Substitutions in an antibody against a muconolactone isomerase domain-containing protein

The target is the muconolactone isomerase domain-containing protein from Candidatus Jettenia, and the binder is an antibody Fv, with residues numbered sequentially along each chain.

Target sequence: MRFLVTAKAFDTITREDEVLRVRQVFGEKVRQICTSGNMIEGGVFVDARGCFFLLDVDTATKLYELLSPLHDFCKIEIHPIDTFEFLEKLFKKLAPK

Starting antibody, heavy-chain then light-chain: VH: EVQLVQSGPELKKPGASVKVSCKASGYNFTDDVINWVRQAPGQGLEWMGWINADKGKTTYADDFKGRFVFSLDTSVSTAYLQISSLKAEDTAVYYCEREDPSGNWGQGTLVTVSS VL: DIQVTQSPSSLSASVGDRVTITCITSTDGWFTLNWYQQKPGKVPKLLISGATTLQPGVPSRFSGSGSGTDFTLTISSLQPEDVATYYCLQREFKYSTFGQGTKVEIK

Backbone model:
Amino acid sequence: MRFLVTAKAFDTITREDEVLRVRQVFGEKVRQICTSGNMIEGGVFVDARGCFFLLDVDTATKLYELLSPLHDFCKIEIHPIDTFEFLEKLFKKLAPK
Amino acid sequence: EVQLVQSGPELKKPGASVKVSCKASGYNFTDDVINWVRQAPGQGLEWMGWINADKGKTTYADDFKGRFVFSLDTSVSTAYLQISSLKAEDTAVYYCEREDPSGNWGQGTLVTVSS
Amino acid sequence: DIQVTQSPSSLSASVGDRVTITCITSTDGWFTLNWYQQKPGKVPKLLISGATTLQPGVPSRFSGSGSGTDFTLTISSLQPEDVATYYCLQREFKYSTFGQGTKVEIK
Repeated sequence: MRFLVTAKAFDTITREDEVLRVRQVFGEKVRQICTSGNMIEGGVFVDARGCFFLLDVDTATKLYELLSPLHDFCKIEIHPIDTFEFLEKLFKKLAPK
Repeated sequence: EVQLVQSGPELKKPGASVKVSCKASGYNFTDDVINWVRQAPGQGLEWMGWINADKGKTTYADDFKGRFVFSLDTSVSTAYLQISSLKAEDTAVYYCEREDPSGNWGQGTLVTVSS
Repeated sequence: DIQVTQSPSSLSASVGDRVTITCITSTDGWFTLNWYQQKPGKVPKLLISGATTLQPGVPSRFSGSGSGTDFTLTISSLQPEDVATYYCLQREFKYSTFGQGTKVEIK
């Protein structure tokens, strides 16, 4: 099952020591996601402190494990996604005969 | 207790091949990444790359693309480093390391390449 | 061509001295910075992870700090058992890079 996940650091993280800690934890976590083999694609936002991940995971438990502890300093959004091909197949089934 | 136990020292001639093993115990082998690190005599540490113990995905540092191959046997919780077409400059201690947060290191395997 | 530069390459100090080792990373960005100690004839040991987090069993005289590309390992009062080579590691999303090492000796 595929998900689009976005993670944006909270605007309240501004002290230099907090920013250092967040960068270390974020760097470690993104590396763990990359090395797990669950990431289809990922990137950074150029206008905000954050990133997106296209993830392929089978369970909510695995999804939580991949994203923790980003919850502590990021707003996280999770969207289940599918392909344009899925929608095209659906429209063919629904088409008037 | 977490342990990484590597195979013993190897003495090889130029052009030969060697396969270093790294047997893991005390944790779920497929949970983590195994890094390989080289240290030539009297020199610093060089990161060679990693292998994902779950799916066998690899990344190699640029200097180690080609003759260096990481592999696994998950049935015995073992990672392998194979070096082909050995050169004298391959003489080094080779470490396996369980990636953070634990930072566990194997004891190192000395590979000596001389004619 | 990623390079991580440690300074100094070597130093000699007296017991009780404050020792400072600097690591300049190849990039300013998102990465983990670790410090390792390798005593003569021994395997490397992780001292500090995430630039500032002291590992269990590591003496409190060791500390880490950093900002941007500049990271520092400090030994507040050098002890005889601290004779070792110290390495920083810049761990990025896919690649890792060791500094060249700093050899610490007692006068």

Every structure and binding effect described here is computed; none has been measured in a laboratory.

1. What happens at step 1 if light-chain Phe93, in the third CDR loop, becomes threonine (F93T)? In the starting antibody, which is the first working design, Phe93 rests against target Val30. Result: the substitution is computed to be neutral, and the working design stays as it was. Thr93 sits against target Cys34 instead of Val30. One modest contact replaces another, which may be why the change evens out.

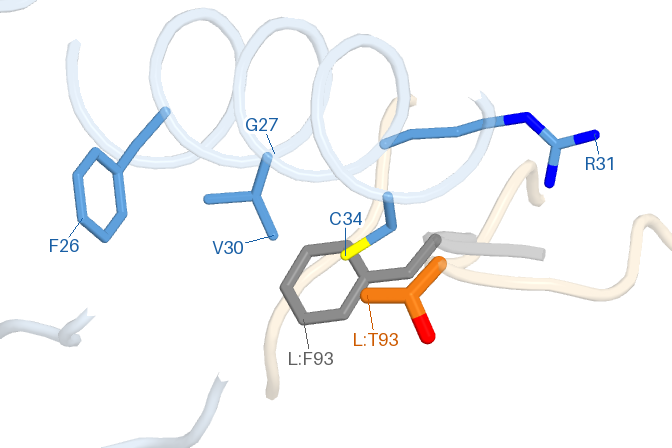
Light-chain F93T, with the old side chain in gray, the new one in orange and target residues Phe26, Gly27, Val30, Arg31 and Cys34 in blue. Here and below, any dashes link polar atoms that lie close in one sampled model; only those that persist from model to model count as bonds in the text.

2. How does the first light-chain CDR loop respond at step 2 to G29R + F31D? Gly29 lies near target Arg23 with almost no contact, while the backbone of Phe31 hydrogen-bonds to target Gln24. Result: computed to be neutral, so the pair is not carried forward. Arg29 gains no real hold on Arg23, and Asp31 has only slight contact with Gln24. Neighboring light-chain Asp28 loses its salt bridge with Arg23, while the backbone of light-chain Gly50 gains a hydrogen bond to Gln24. A second positive charge beside Arg23 probably has little to offer, since like charges repel.

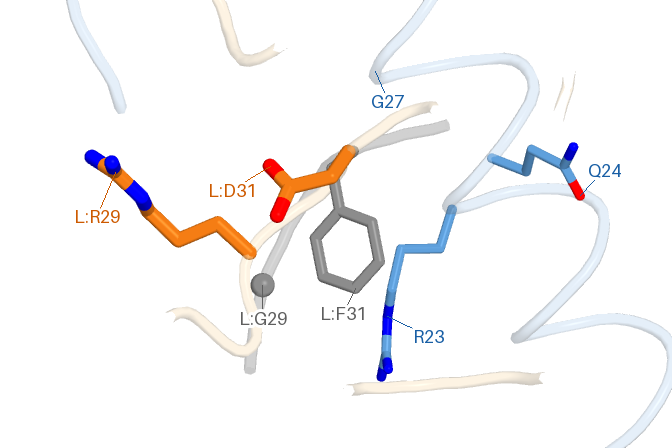
Light-chain G29R and F31D near target residues Arg23, Gln24 and Gly27.

3. What do a polar side chain in the second light-chain CDR loop and an aromatic one in the third do together at step 3, as A51N + S96F? Ala51 packs against target Gln24, and Ser96 is close to target Arg31 but makes little contact. Result: no net change is predicted, and the working design is kept. Asn51 hydrogen-bonds to Gln24 and Phe96 lies against Arg31, but the whole antibody also shifts on the target. Heavy-chain Asp100 gains a salt bridge with Arg31, while heavy-chain Glu99 loses its packing there and light-chain Phe31 loses its backbone hydrogen bond to Gln24. The new contacts may simply be paid for by those lost in the shift.

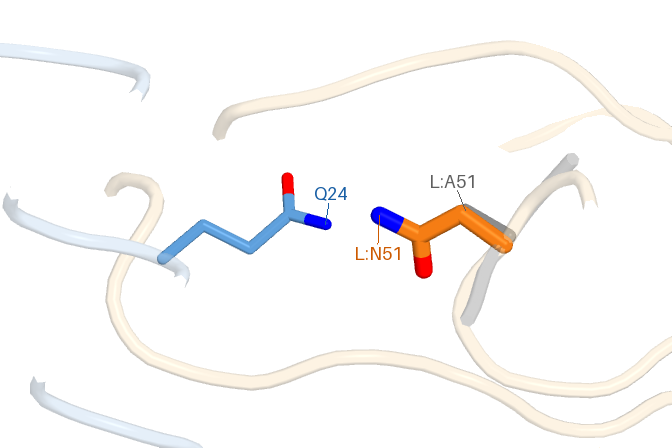
Light-chain A51N beside target Gln24, with the old binder laid onto the new pose.

4. Can leucine stand in for a hydrogen-bonding residue at step 4, in heavy-chain N52L + light-chain R91N? The side chain of Asn52, in the second heavy-chain CDR loop, hydrogen-bonds to the backbone of target Thr35. Arg91, in the third light-chain CDR loop, packs against target Arg31 despite their like charges. Result: the pair is computed to be neutral and is set aside. Leu52 packs on target Gly37 without the hydrogen bond, and Asn91 still packs on Arg31. Heavy-chain Trp50 and light-chain Phe93 gain contact with Cys34, but Phe31 again loses its bond to Gln24. Relief of the like-charge clash may offset the lost hydrogen bond, though the two effects cannot be separated here.

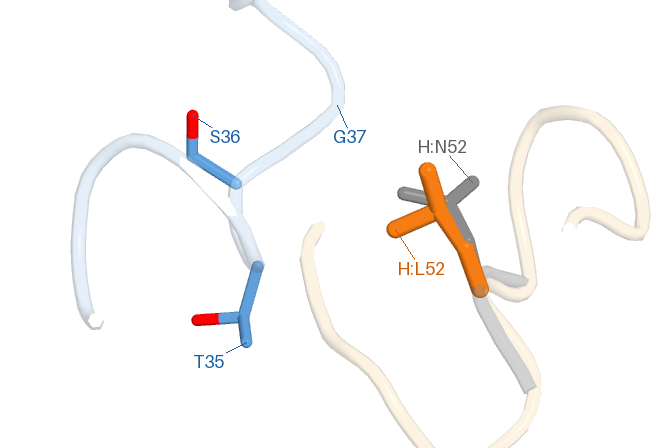
Heavy-chain N52L near target residues Thr35, Ser36 and Gly37, with the old binder laid onto the new pose.

5. What if light-chain Lys94, in the third CDR loop, becomes isoleucine (K94I) at step 5? Lys94 sits near target Arg31 and hardly contacts it. Result: the substitution is computed to be favorable, and K94I joins the working design. Ile94 packs on target Cys34, and its backbone hydrogen-bonds to Arg31. Phe93 also reaches target Gly27, while Phe31 gives up its backbone bond to Gln24. A likely reason is that a positive charge near Arg31 is exchanged for a nonpolar side chain that can use Cys34.

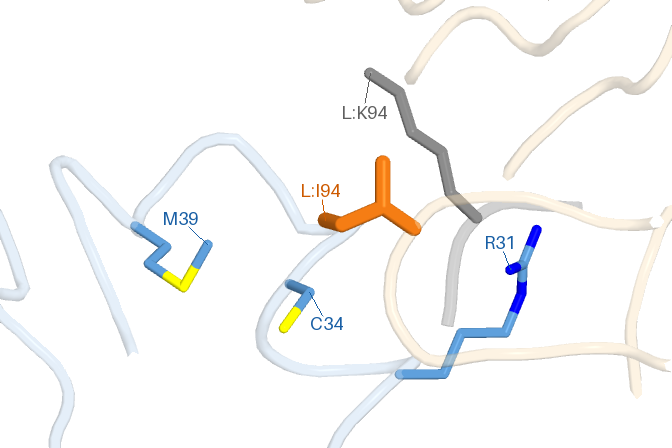
Light-chain K94I near target residues Arg31, Cys34 and Met39.

6. Does the second heavy-chain CDR loop accept larger, less polar residues at step 6, as N52Y + D54L? In the working design the side chain of Asn52 hydrogen-bonds to the backbone of target Thr35 and Ser36; Asp54 is near Ser36 with little contact. Result: the pair is computed to be strongly unfavorable, and neither substitution is kept. The model no longer places the antibody dependably, so there are no new contacts to interpret. Tyrosine's greater bulk at position 52 may be hard to fit, but the pair does not show which residue is responsible.

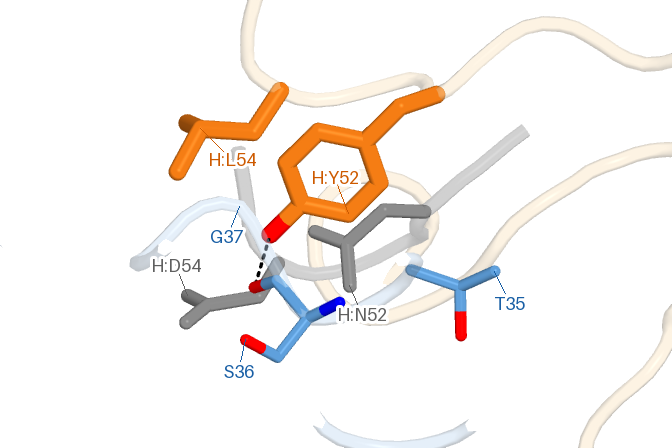
Heavy-chain N52Y and D54L near target residues Thr35, Ser36 and Gly37.

7. What follows at step 7 from heavy-chain K57Y + light-chain W30Q? Lys57, in the second heavy-chain CDR loop, packs on target Gly37, and its side chain hydrogen-bonds to the backbone of target Met39. Trp30, in the first light-chain CDR loop, covers target Arg23, Phe26 and Arg49. Result: computed to be strongly unfavorable; the working design is unchanged. Again no dependable placement emerges. Glutamine cannot replace tryptophan's aromatic surface, a plausible part of the loss, but the lysine change could matter as much.

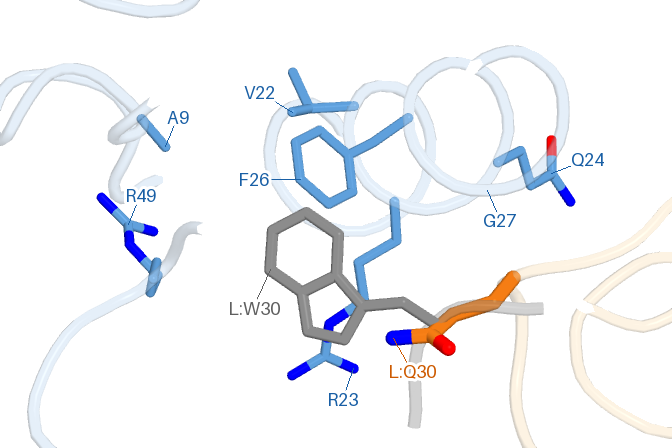
Light-chain W30Q near target residues Ala9, Val22, Arg23, Gln24, Phe26, Gly27 and Arg49.

8. Would a hydroxyl group on the ring help at step 8, with light-chain F93Y? Phe93 now packs on target Gly27, Val30 and Cys51. Result: the substitution is computed to be unfavorable and is dropped. Tyr93 keeps only the Val30 contact. Light-chain Ser96 gains a hydrogen bond to Arg31, and Trp30 trades contact with Arg49 for contact with Val44. The narrower packing at position 93 may outweigh the added hydrogen bond.

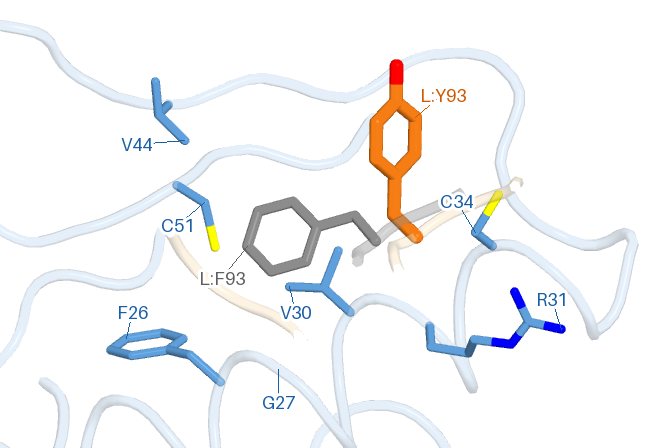
Light-chain F93Y near target residues Phe26, Gly27, Val30, Arg31, Cys34, Val44 and Cys51.

9. Is a smaller polar residue enough at heavy-chain position 52 in step 9, which pairs N52T with light-chain S96G? Asn52 holds the backbone of target Thr35 and Ser36 through its side-chain hydrogen bonds, and Ser96 barely meets Arg31. Result: the combination is computed to be strongly unfavorable, and the working design stands. The antibody has no dependable predicted placement. Threonine is polar but shorter than asparagine, so it may not recover the same hydrogen bonds; the accompanying glycine leaves this unproven.

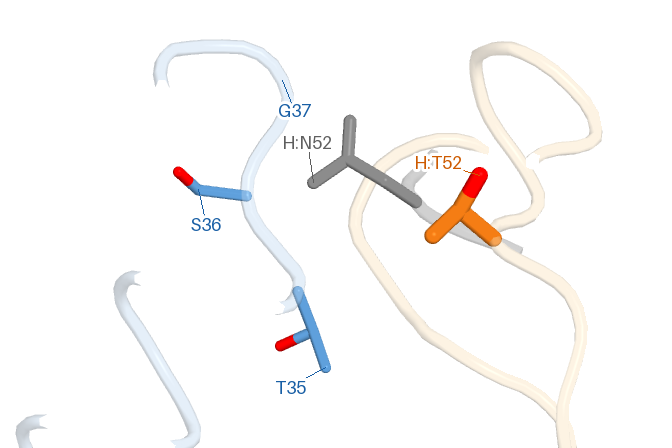
Heavy-chain N52T near target residues Thr35, Ser36 and Gly37.

10. What happens at step 10 when the third light-chain CDR loop loses both a charge and a ring, through R91L + F93G? Arg91 packs on target Arg31 with like charges close together, and Phe93 packs on Gly27, Val30 and Cys51. Result: computed to be favorable, and both substitutions enter the working design. Leu91 still packs on Arg31, while the backbone of Gly93 hydrogen-bonds to it. Ser96 adds a hydrogen bond to Arg31 and the backbone of Gly29 gains one to Arg23, against the loss of Glu92's backbone bond to Arg31. Removing the like charge probably helps, but the pair does not divide the credit.

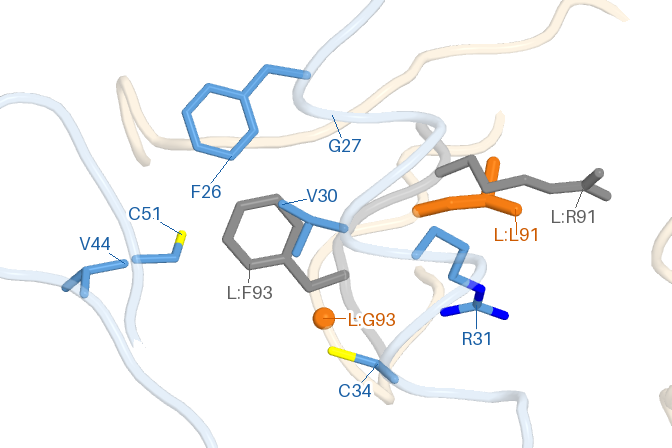
Light-chain R91L and F93G near target residues Phe26, Gly27, Val30, Arg31, Cys34, Val44 and Cys51.

11. How much size can the heavy-chain contacts give up at step 11, in W50L + E99D? Trp50, in the second CDR loop, packs on target Thr35, and Glu99, in the third, forms a salt bridge with target Arg31. Result: the pair is computed to be unfavorable, so the working design is retained. Leu50 makes little contact, whereas Asp99 keeps the salt bridge and packs on Arg31. Light-chain Phe31, Leu33 and Ala51 gain backbone hydrogen bonds to Gln24, but Lys57 loses its bond to the Met39 backbone. Since the charge pairing survives, the lost aromatic surface is a plausible cause, though not an isolated one.

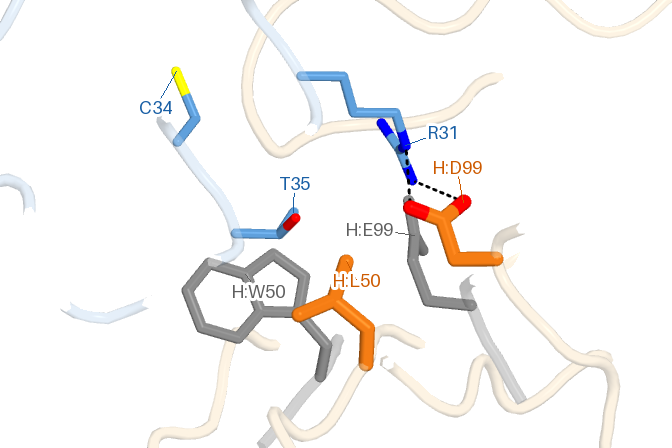
Heavy-chain W50L and E99D near target residues Arg31, Cys34 and Thr35.

12. With glycine now at light-chain position 93, what does leucine do there at step 12 (G93L)? Gly93 has no side chain to pack, but its backbone hydrogen-bonds to target Arg31. Result: this single substitution is computed to be strongly unfavorable and is rejected. Leu93 packs on Val30 but loses the backbone bond. Glu92 gains a backbone bond to Arg31, and heavy-chain Lys57 loses its bond to the Met39 backbone. Added bulk may disturb the fit, yet the contacts alone do not explain so large a drop.

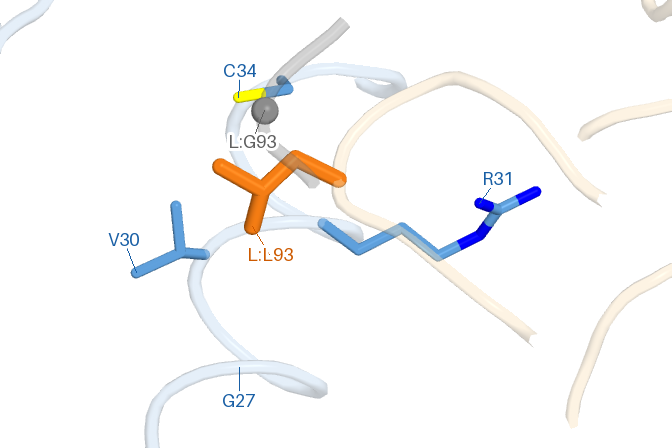
Light-chain G93L near target residues Gly27, Val30, Arg31 and Cys34.

13. Are the acids of the third heavy-chain CDR loop replaceable at step 13, by E99Q + D100P? Glu99 forms a salt bridge with target Arg31, and Asp100 hydrogen-bonds to target Gln32. Result: computed to be unfavorable; the working design keeps both acids. Gln99 turns to Thr35, packing on it and hydrogen-bonding to it, while Pro100 has no lasting contact with the target. Neutral glutamine cannot form a salt bridge with Arg31, which may explain part of the loss.

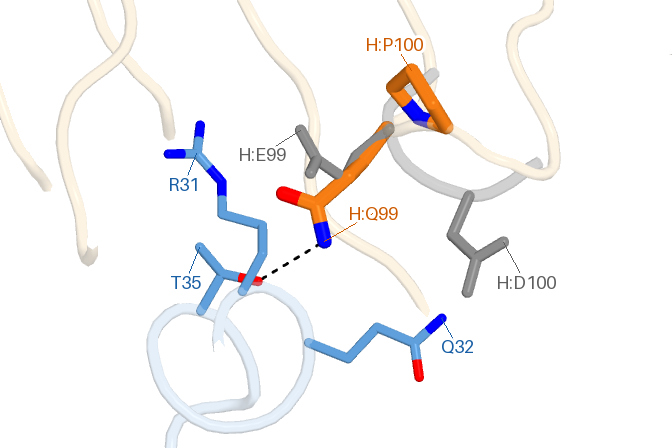
Heavy-chain E99Q and D100P near target residues Arg31, Gln32 and Thr35.

14. Can a smaller aromatic ring serve at light-chain position 30 in step 14 (W30F)? Trp30 packs on target Arg23, Phe26, Arg49, Gly50 and Cys51. Result: the substitution is computed to be favorable, and W30F is carried forward. Phe30 keeps its contacts with Phe26, Arg49 and Gly50, and light-chain Phe31, Leu33 and Ala51 all gain backbone hydrogen bonds to Gln24. The smaller ring may preserve the essential aromatic contact while letting the neighboring backbone sit better.

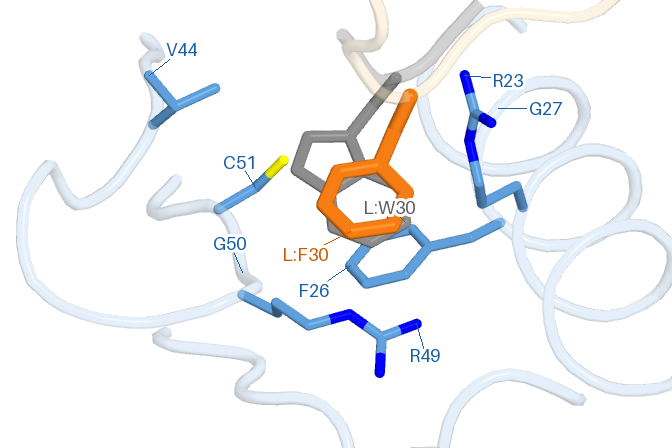
Light-chain W30F near target residues Arg23, Phe26, Gly27, Val44, Arg49, Gly50 and Cys51.

15. What does moving a negative charge from one light-chain loop to another do at step 15, in G29E + E92L? Gly29 barely meets target Arg23, and Glu92 barely meets target Arg31. Result: the pair is computed to be favorable, and both substitutions join the working design. Glu29 packs on Arg23 and Arg49 and forms a salt bridge with Arg49; Leu92 still makes little contact. Light-chain Thr52 and Phe71 also pack on target Leu20, while Phe31 loses its backbone bond to Gln24. Opposite charges at position 29 and Arg49 offer a likely reason, although leucine's share is unknown.

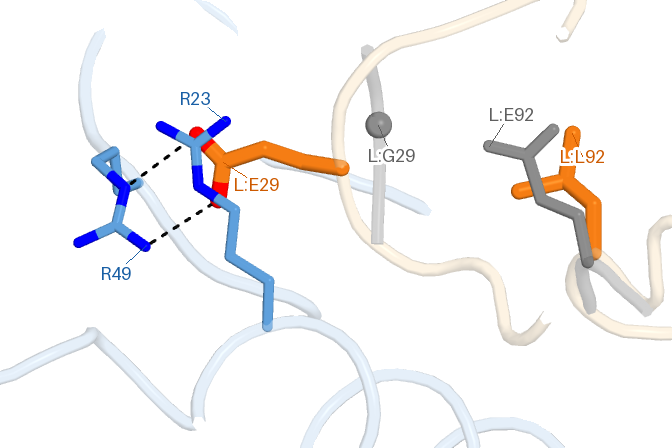
Light-chain G29E and E92L near target residues Arg23 and Arg49.

16. Do longer or larger side chains add anything at step 16, in light-chain T32Q + L92F? Thr32 hydrogen-bonds to target Gln24 and packs on Gly27 and Glu28, while Leu92 hardly meets Arg31. Result: computed to be neutral, so the working design remains that of step 15. Gln32 packs only on Glu28, and Phe92 does no more than leucine did. Phe31 regains its backbone bond to Gln24, and Ala51 packs on Leu20. These gains may roughly balance what Thr32 gave up.

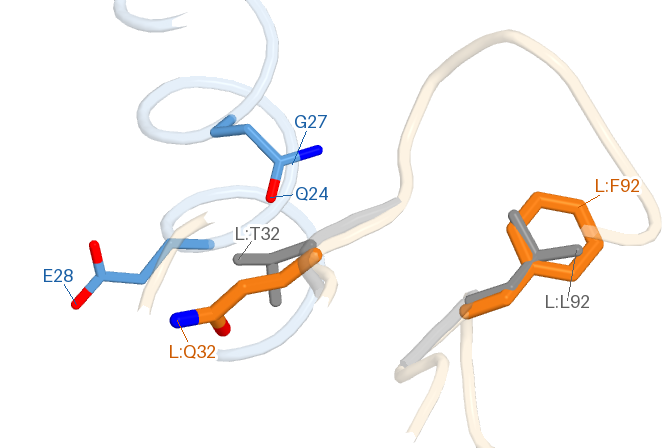
Light-chain T32Q and L92F near target residues Gln24, Gly27 and Glu28.

The best design overall is the one from step 15, carrying light-chain G29E, W30F, R91L, E92L, F93G and K94I. It is computed to be far more favorable than the starting antibody.

Final antibody, heavy-chain then light-chain: VH: EVQLVQSGPELKKPGASVKVSCKASGYNFTDDVINWVRQAPGQGLEWMGWINADKGKTTYADDFKGRFVFSLDTSVSTAYLQISSLKAEDTAVYYCEREDPSGNWGQGTLVTVSS VL: DIQVTQSPSSLSASVGDRVTITCITSTDEFFTLNWYQQKPGKVPKLLISGATTLQPGVPSRFSGSGSGTDFTLTISSLQPEDVATYYCLQLLGIYSTFGQGTKVEIK

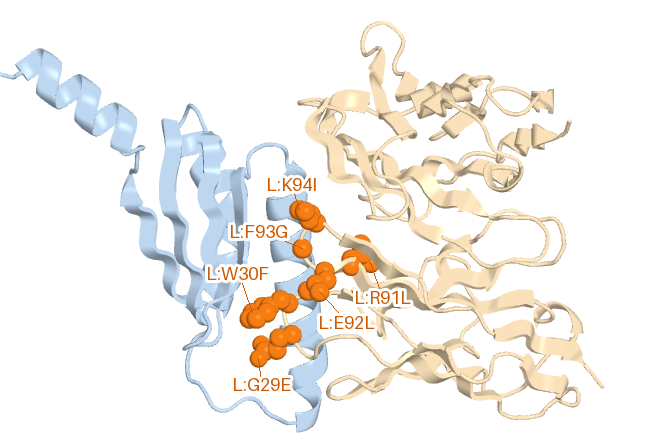
The whole final complex, with the target in pale blue, the binder in pale orange and the side chains that differ from the start as orange spheres.

What does this target want from a binder? The predictions favor matching its positive patches with negative charge. Heavy-chain Glu99 pairs with Arg31 and light-chain Glu29 with Arg49; replacing Glu99 with glutamine fares worse, though alongside a second change. Around Arg31, the third light-chain loop is best freed of positive charge: K94I helps by itself, and R91L helps together with F93G.

Light-chain position 30 favors an aromatic residue against Phe26 and Arg49, with phenylalanine predicted better than tryptophan. Position 93 depends on context: glycine suits the later design and leucine there is strongly disfavored, while tyrosine is a poor substitute for the earlier phenylalanine. Backbone hydrogen bonds from the light chain to Gln24 and Arg31 recur, but gaining them does not guarantee a better design.

On the heavy chain, no tried substitution improves the prediction. It seems prudent to keep Trp50 against Thr35, Asn52 on the Thr35 and Ser36 backbone, Lys57 on the Met39 backbone and Asp100 on Gln32. The evidence for each comes from paired changes, and N52L was neutral in its pair, so these are cautions rather than rules. Above all, the predictions advise against adding positive charge near Arg23 or Arg31, and against judging a substitution by its own new contact while ignoring what the rest of the interface loses.